The starting design is a nanobody modelled against a DUF1858 domain-containing protein from Anaerolineae.

Target sequence: MNMDPILRSNWTVSDVMSNYPETIPYFLKLKTSCAGCYLARFCTLEDVARVYELLLQDLLGDLDVVVRSSRK

Starting nanobody: QVQLQESGGGLVQAGGSLRLSCAASGTISSINLMGWYRQAPGKERELVASILRIGLPTYADSVKGRFTISRDNAKNTVYLQMNSLKPEDTAVYYCAVIRVDYSGGPSYYEYWGQGTQVTVSS

Modelled complex:
Amino acid sequence: MNMDPILRSNWTVSDVMSNYPETIPYFLKLKTSCAGCYLARFCTLEDVARVYELLLQDLLGDLDVVVRSSRK
Amino acid sequence: QVQLQESGGGLVQAGGSLRLSCAASGTISSINLMGWYRQAPGKERELVASILRIGLPTYADSVKGRFTISRDNAKNTVYLQMNSLKPEDTAVYYCAVIRVDYSGGPSYYEYWGQGTQVTVSS
């Protein structure tokens, strides 16, 4: 089923965590390089995908699942 | 379309162990979440454990410390190692997977296995 987007690829990690705190463990699992690196506050989801060599669509899908499964 | 093949269920004595497996096949791109749900007679289906692509697991409180979920992304297979089994763990265990396709906006695809019986005798 098609769903309305709840995430944008140009949001920063800070934006995502602030709007959806349930995503915090996900970013911690990624070894928190964005949280611990110089640009963590300004890293977009596109940057995270590039740095961690993830497909952007997979990253967005993972975060979407985290958010939607937490809110039932 | 995705097909799920579950294995590893059966009858075991209390205190024993079982290992469930569920392999996803078919037209598969990346699977975001894989997991196990269970349903005992007269009860609602409940999450047992799930695991995201990056290896981040979630467990029901009733199974923490006894069950371990893992996945092999190369084989699109999820495993549930069930130790220290109790009669209360008796249920039909269902494999479930979620794939989210973001290429045109999010589309959710949810697939369920047929279930495998786990019976723990006292």

Residues are numbered sequentially along each chain, with no antibody scheme. The binder's CDR1 and CDR2 loops rest on the target's helices, around Tyr26 and from Asp58 to Val66, while CDR3 crosses the latter stretch and pairs backbone to backbone with the target's N-terminus. Nothing here is measured in a lab: both the structures and the outcomes are computed. Each variant mutates the parent, meaning the best design so far.

## Serine at 53

Q: Arg53 in CDR2 forms salt bridges with target Asp58 and Asp62. Is serine in its place predicted to be enhancing, neutral or detrimental for affinity?

A: Neutral, and the parent stays. Ser53 hydrogen-bonds to target Asp62, and binder Asn32 picks up the target's Asp58 backbone, which may offset the lost salt bridges.

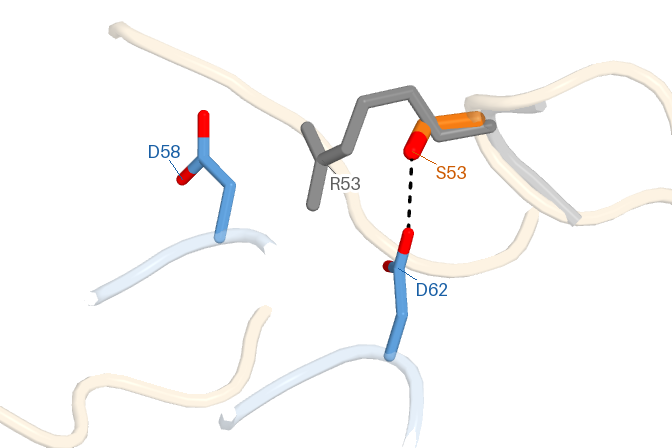
Serine in place of Arg53 by target Asp58 and Asp62, with the old side chain gray, the new one orange and target residues blue. Throughout, dashed lines are the polar contacts of just the one model drawn; some don't hold up in repeat predictions, and the text doesn't count them.

## Glutamate at 56

Q: Leu56 in CDR2 lies against target Pro25 and Tyr26. Is the predicted effect of glutamate in its place positive, negative or null?

A: Negative. Glu56 only grazes target Pro25 and Lys29. A carboxylate probably cannot replace leucine's nonpolar packing, even near a lysine.

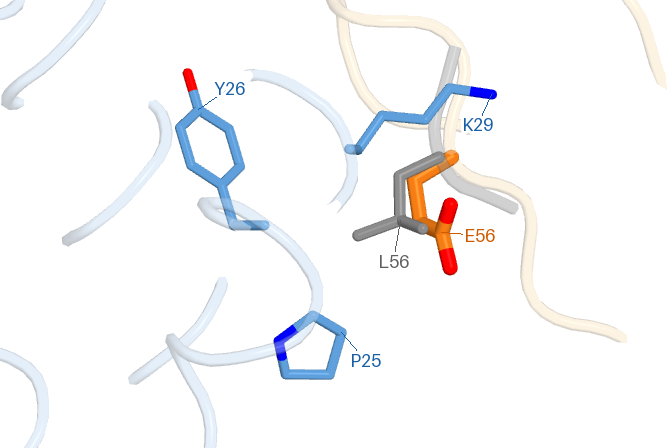
Glutamate in place of Leu56, with target Pro25, Tyr26 and Lys29.

## Isoleucine at 100

Q: Val100 in CDR3 touches target Gly61. Does isoleucine in its place sacrifice predicted binding strength?

A: No, predicted strength improves, and this variant becomes the parent. Ile100 also reaches target Met3, Asp64 and Val65, and binder Ile98 meets Val65, although binder Tyr108 loses some contacts. Fuller packing against the helix plausibly helps in this parent.

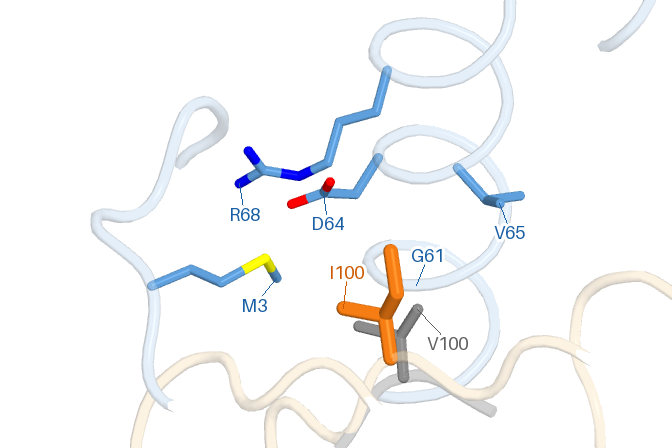
Isoleucine in place of Val100, with target Met3, Gly61, Asp64 and Val65.

## Threonine at 53

Q: Arg53 still pairs with target Asp58 and Asp62. Would you expect threonine in its place to push affinity up or down?

A: Down, by prediction. Thr53 touches target Asp58 and hydrogen-bonds to Asp62. Serine gave up the same salt bridges harmlessly, so their loss is an incomplete explanation; threonine's branching or the changed parent may matter.

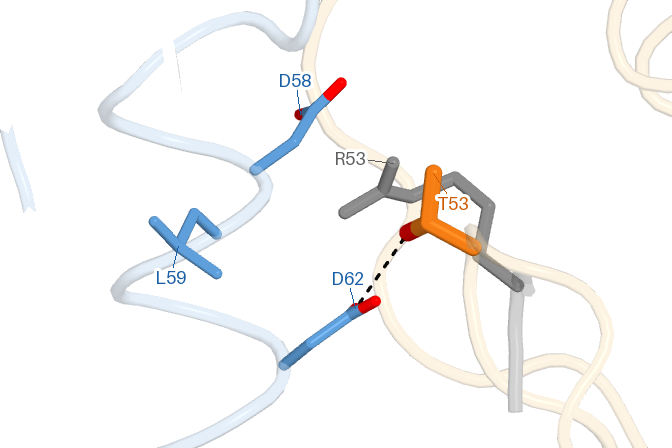
Threonine in place of Arg53, with target Asp58 and Asp62.

## Tryptophan at 56

Q: Leu56 now rests on target Pro25 and Lys29. How would you classify tryptophan in its place: enhancing, neutral or detrimental?

A: Detrimental to predicted affinity. Trp56 covers target Pro25, Tyr26 and Val66, but binder Arg53 loses its salt bridge to Asp58 and binder Ile98 leaves Val65. The bulky ring may disturb the surrounding fit.

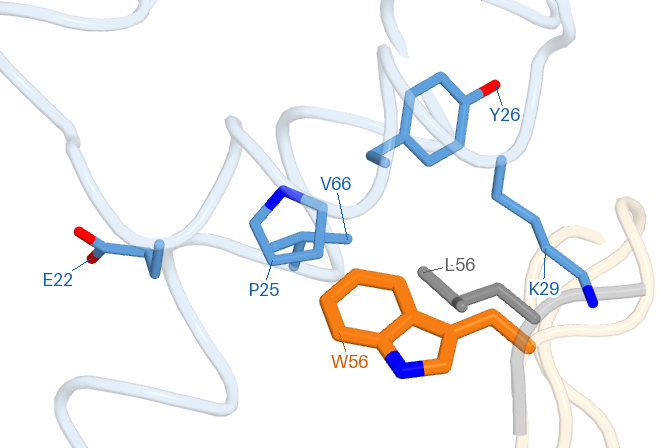
Tryptophan in place of Leu56, with target Pro25, Tyr26, Lys29 and Val66.

## Serine at 32, phenylalanine at 98

Q: Asn32 in CDR1 touches target Gly61 and hydrogen-bonds to Asp62; Ile98 in CDR3 touches target Val65. With serine in place of Asn32 and phenylalanine in place of Ile98, is the computed effect positive, negative or null?

A: Negative. Ser32 keeps the hydrogen bond but trades target Gly61 for packing on Asp62 and Val65, while Phe98 finds no stable partner. Either mutation could be responsible.

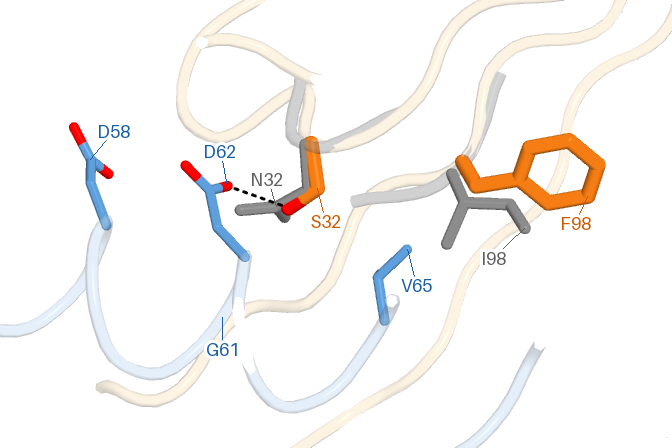
Serine in place of Asn32 and phenylalanine in place of Ile98, with target Gly61, Asp62 and Val65.

## Glutamine at 32

Q: Does glutamine in place of Asn32, a partner of target Gly61 and Asp62, sacrifice predicted strength?

A: Yes, it does. Gln32 touches target Gly61, Asp62 and Val65 but loses the hydrogen bond, and binder Arg53 loses its salt bridge to Asp58. The extra methylene likely misplaces the amide.

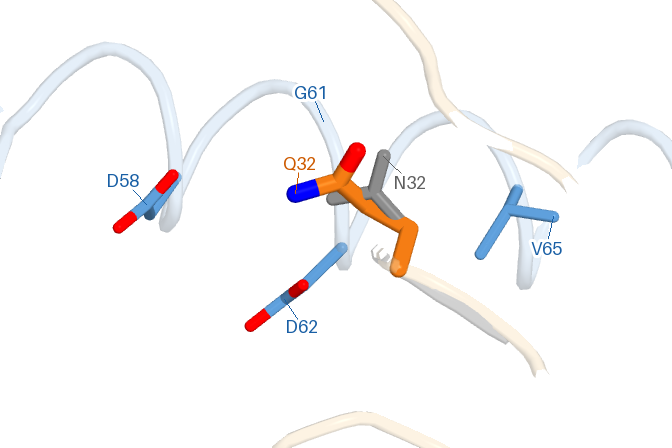
Glutamine in place of Asn32, with target Asp58, Gly61, Asp62 and Val65.

## Phenylalanine at 33, aspartate at 102

Q: Leu33 in CDR1 touches target Val65. Tyr102 in CDR3 spans target Gln57, Leu60, Gly61 and Asp64, hydrogen-bonding to Asp64. Do phenylalanine in place of Leu33 and aspartate in place of Tyr102 push predicted affinity up or down?

A: Far down, with no reliable pose to inspect. Aspartate could repel target Asp64, and phenylalanine could crowd Val65, but their effects cannot be separated.

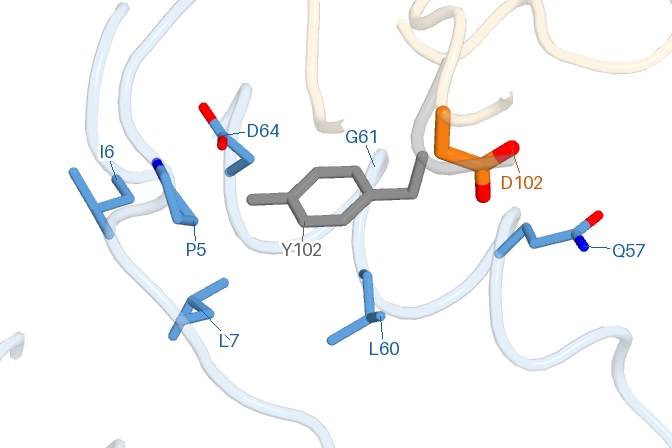
Aspartate in place of Tyr102, overlaid on the parent's pose, with target Gln57, Leu60, Gly61 and Asp64.

## Valine at 55

Q: Gly55 in CDR2 just brushes target Lys29. Is valine in its place expected to be enhancing, neutral or detrimental?

A: Strongly detrimental, and the complex cannot be modelled confidently. So faint a contact explains little; perhaps the loop needs a backbone turn that glycine makes easily.

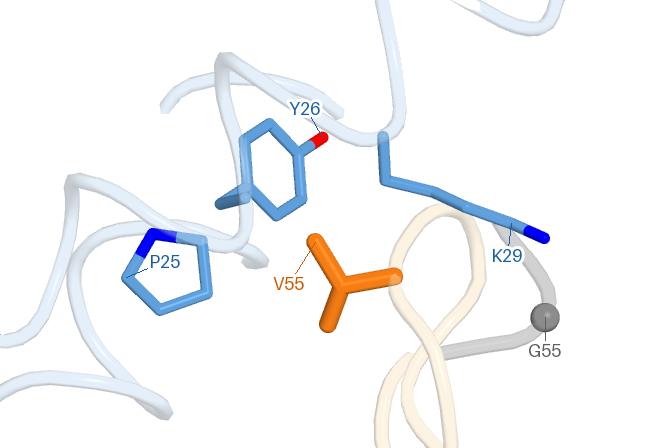
Valine in place of Gly55, overlaid on the parent's pose, with target Pro25, Tyr26 and Lys29.

## Valine at 33

Q: Leu33 sits on target Val65. Is the predicted effect of valine in its place positive, negative or null?

A: Strongly negative. Val33 still touches target Val65, and binder Tyr108 gains hydrogen bonds, but binder Asn32, Leu52 and Ile98 lose target Gly61, Val66 and Val65, respectively. Leucine's shape may support the packing of all three loops.

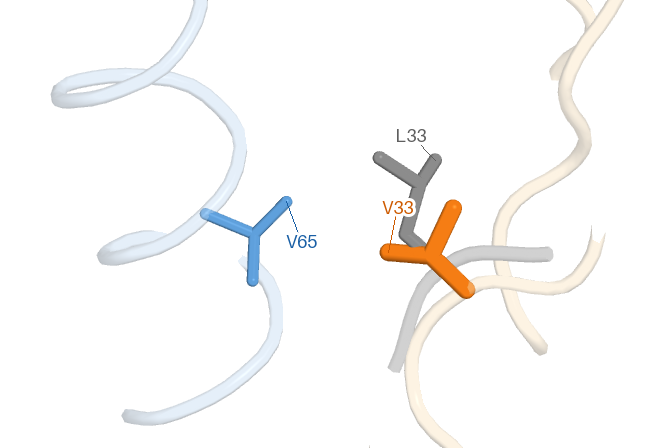
Valine in place of Leu33, with target Val65.

## Arginine at 108

Q: Tyr108 in CDR3 touches target Met1 and Met3 and pairs with the Met1 backbone. Does arginine in its place cost predicted strength?

A: No, predicted strength rises, and the mutation is carried forward. Arg108 keeps the backbone bond and the Met3 contact. Its charge may suit this acidic target, but it forms no salt bridge, and the contacts leave the gain unexplained.

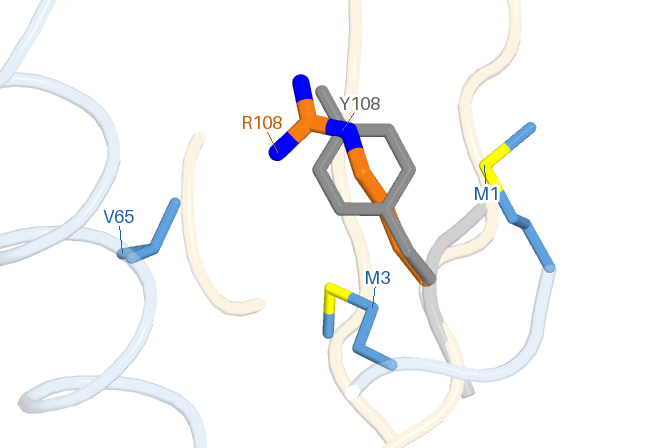
Arginine in place of Tyr108, with target Met1 and Met3.

## Aspartate at 52

Q: Leu52 in CDR2 nestles against target Tyr26 and Val66. Which way would you expect aspartate in its place to move affinity?

A: Down, in the prediction. Asp52 hardly reaches either residue. A short, charged side chain probably suits this hydrophobic patch poorly.

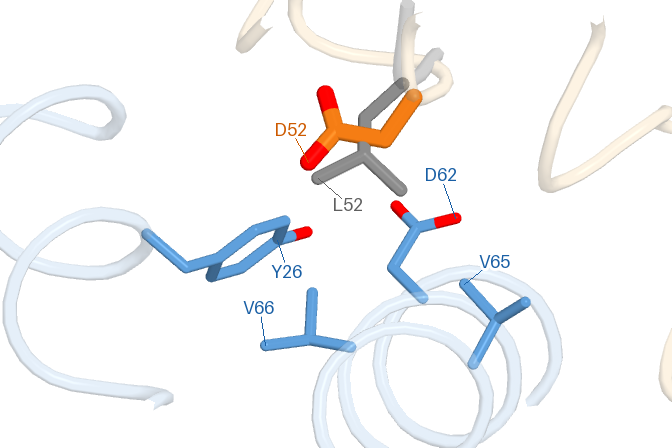
Aspartate in place of Leu52, with target Tyr26, Asp62 and Val66.

## Threonine at 107

Q: Ser107 in CDR3 hydrogen-bonds to target Asn2. Is threonine in its place enhancing, neutral or detrimental for modelled affinity?

A: Neutral, so serine stays. Thr107 keeps that bond and adds a contact with target Met1, apparently worth little.

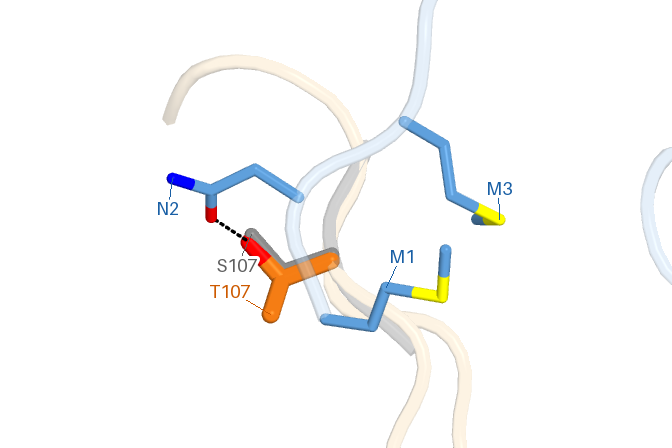
Threonine in place of Ser107, with target Met1, Asn2 and Met3.

## Tyrosine at 30, valine at 106

Q: Ser30 in CDR1 hydrogen-bonds to target Asp58. Pro106 in CDR3 touches target Met3 and Pro5 and pairs with the Met3 backbone. With tyrosine in place of Ser30 and valine in place of Pro106, is the predicted effect positive, negative or null?

A: Positive, and both join the parent. Tyr30 lies across target Asp58 and Asp62 and hydrogen-bonds to Asp62, while binder Arg53 stops packing there. Val106 preserves proline's contacts. The ring's coverage may help, but neither mutation is tested alone.

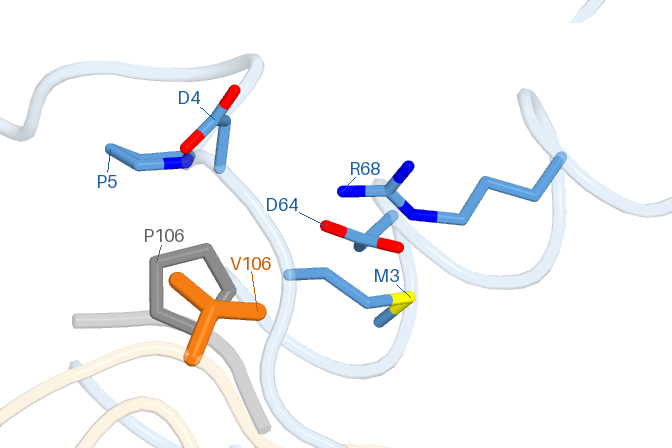
Valine in place of Pro106, with target Met3, Asp4 and Pro5.

## Phenylalanine at 52, threonine at 102

Q: Leu52 touches target Tyr26 and Val66, and Tyr102 spans target Gln57, Leu60, Gly61 and Asp64. Do phenylalanine in place of Leu52 and threonine in place of Tyr102 sacrifice predicted strength?

A: Yes, a great deal. Phe52 keeps target Val66 but leaves Tyr26 for Asp62 and Val65. Thr102 holds only target Leu60 and the Gln57 backbone, losing the Asp64 hydrogen bond. Either loss, or both, may be responsible.

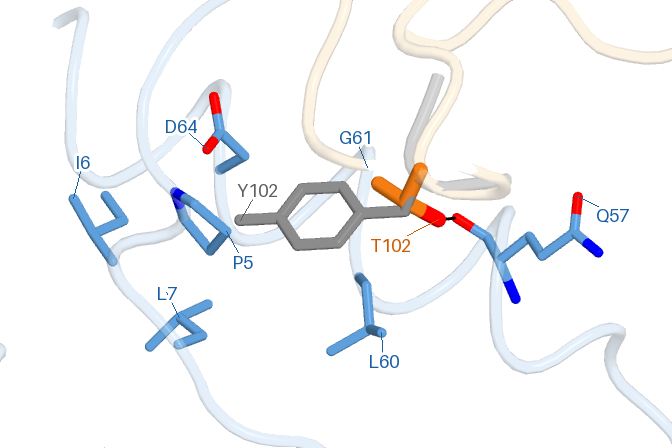
Threonine in place of Tyr102, with target Gln57, Leu60, Gly61 and Asp64.

## Valine at 100

Q: Ile100 touches target Gly61, Asp64 and Val65. Does valine in its place push predicted affinity up or down?

A: Neither, it seems, and isoleucine stays. Val100 now reaches the same three residues, so isoleucine's earlier advantage apparently depends on the surrounding sequence.

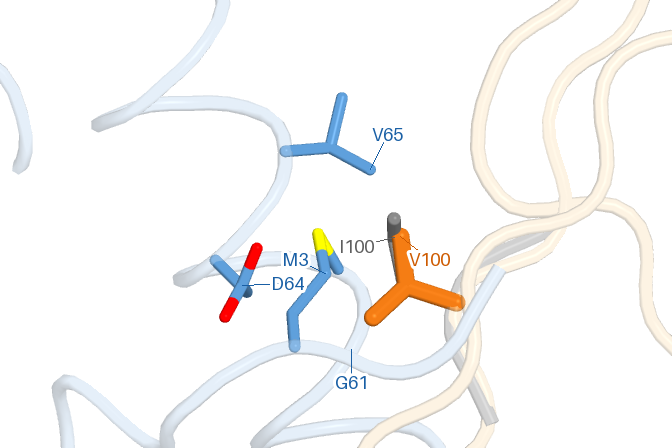
Valine in place of Ile100, with target Gly61, Asp64 and Val65.

## Tryptophan at 32, arginine at 55

Q: Asn32 meets target Gly61 and Asp62, and Gly55 skims target Lys29. Are tryptophan in place of Asn32 and arginine in place of Gly55 predicted to be enhancing, neutral or detrimental?

A: Strongly detrimental, and no dependable pose emerges. Both add bulk where smaller substitutions already fare badly, so either could be the cause.

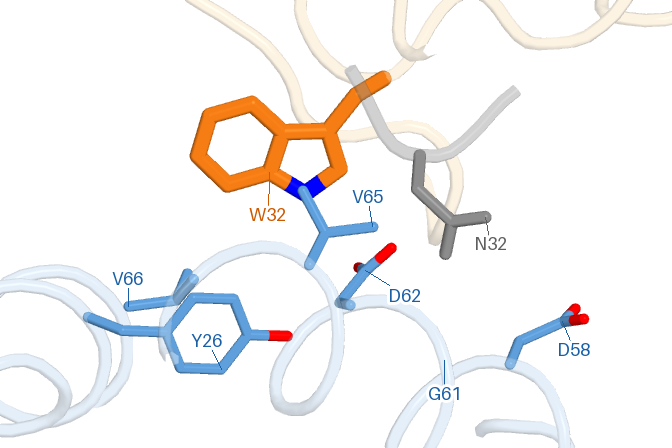
Tryptophan in place of Asn32, overlaid on the parent's pose, with target Asp58, Gly61, Asp62 and Val65.

## What the target wants

The best design carries Tyr30, Ile100, Val106 and Arg108. It is predicted to bind far better than the start, with a confidently modelled interface.

Final nanobody: QVQLQESGGGLVQAGGSLRLSCAASGTISYINLMGWYRQAPGKERELVASILRIGLPTYADSVKGRFTISRDNAKNTVYLQMNSLKPEDTAVYYCAVIRIDYSGGVSRYEYWGQGTQVTVSS

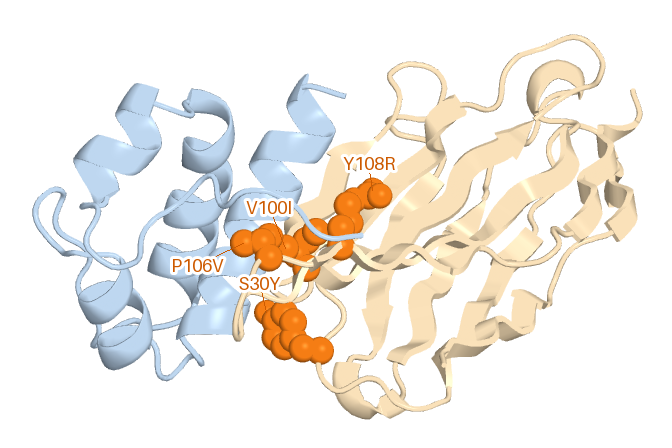
The final complex, with the target pale blue, the binder pale orange and side chains that differ from the start as orange spheres.

The predictions favor medium-sized aliphatic side chains over the target's helices: binder Leu33 and Ile98 on Val65, Leu52 on Tyr26 and Val66, Leu56 on Pro25 and Tyr26, and isoleucine or valine at 100 over Gly61. They favor hydrogen bonds to the target's acids, from binder Asn32 and Tyr30 to Asp62 and from Tyr102 to Asp64, although both tyrosines are varied only alongside other mutations. Binder positions 106 to 108 hold the target's N-terminus largely through backbone bonds and accept some variety, with arginine preferred to tyrosine at 108.

The predictions argue against acids at binder positions 52 and 56, tryptophan at 56, shortening Leu33, lengthening Asn32 and replacing Gly55.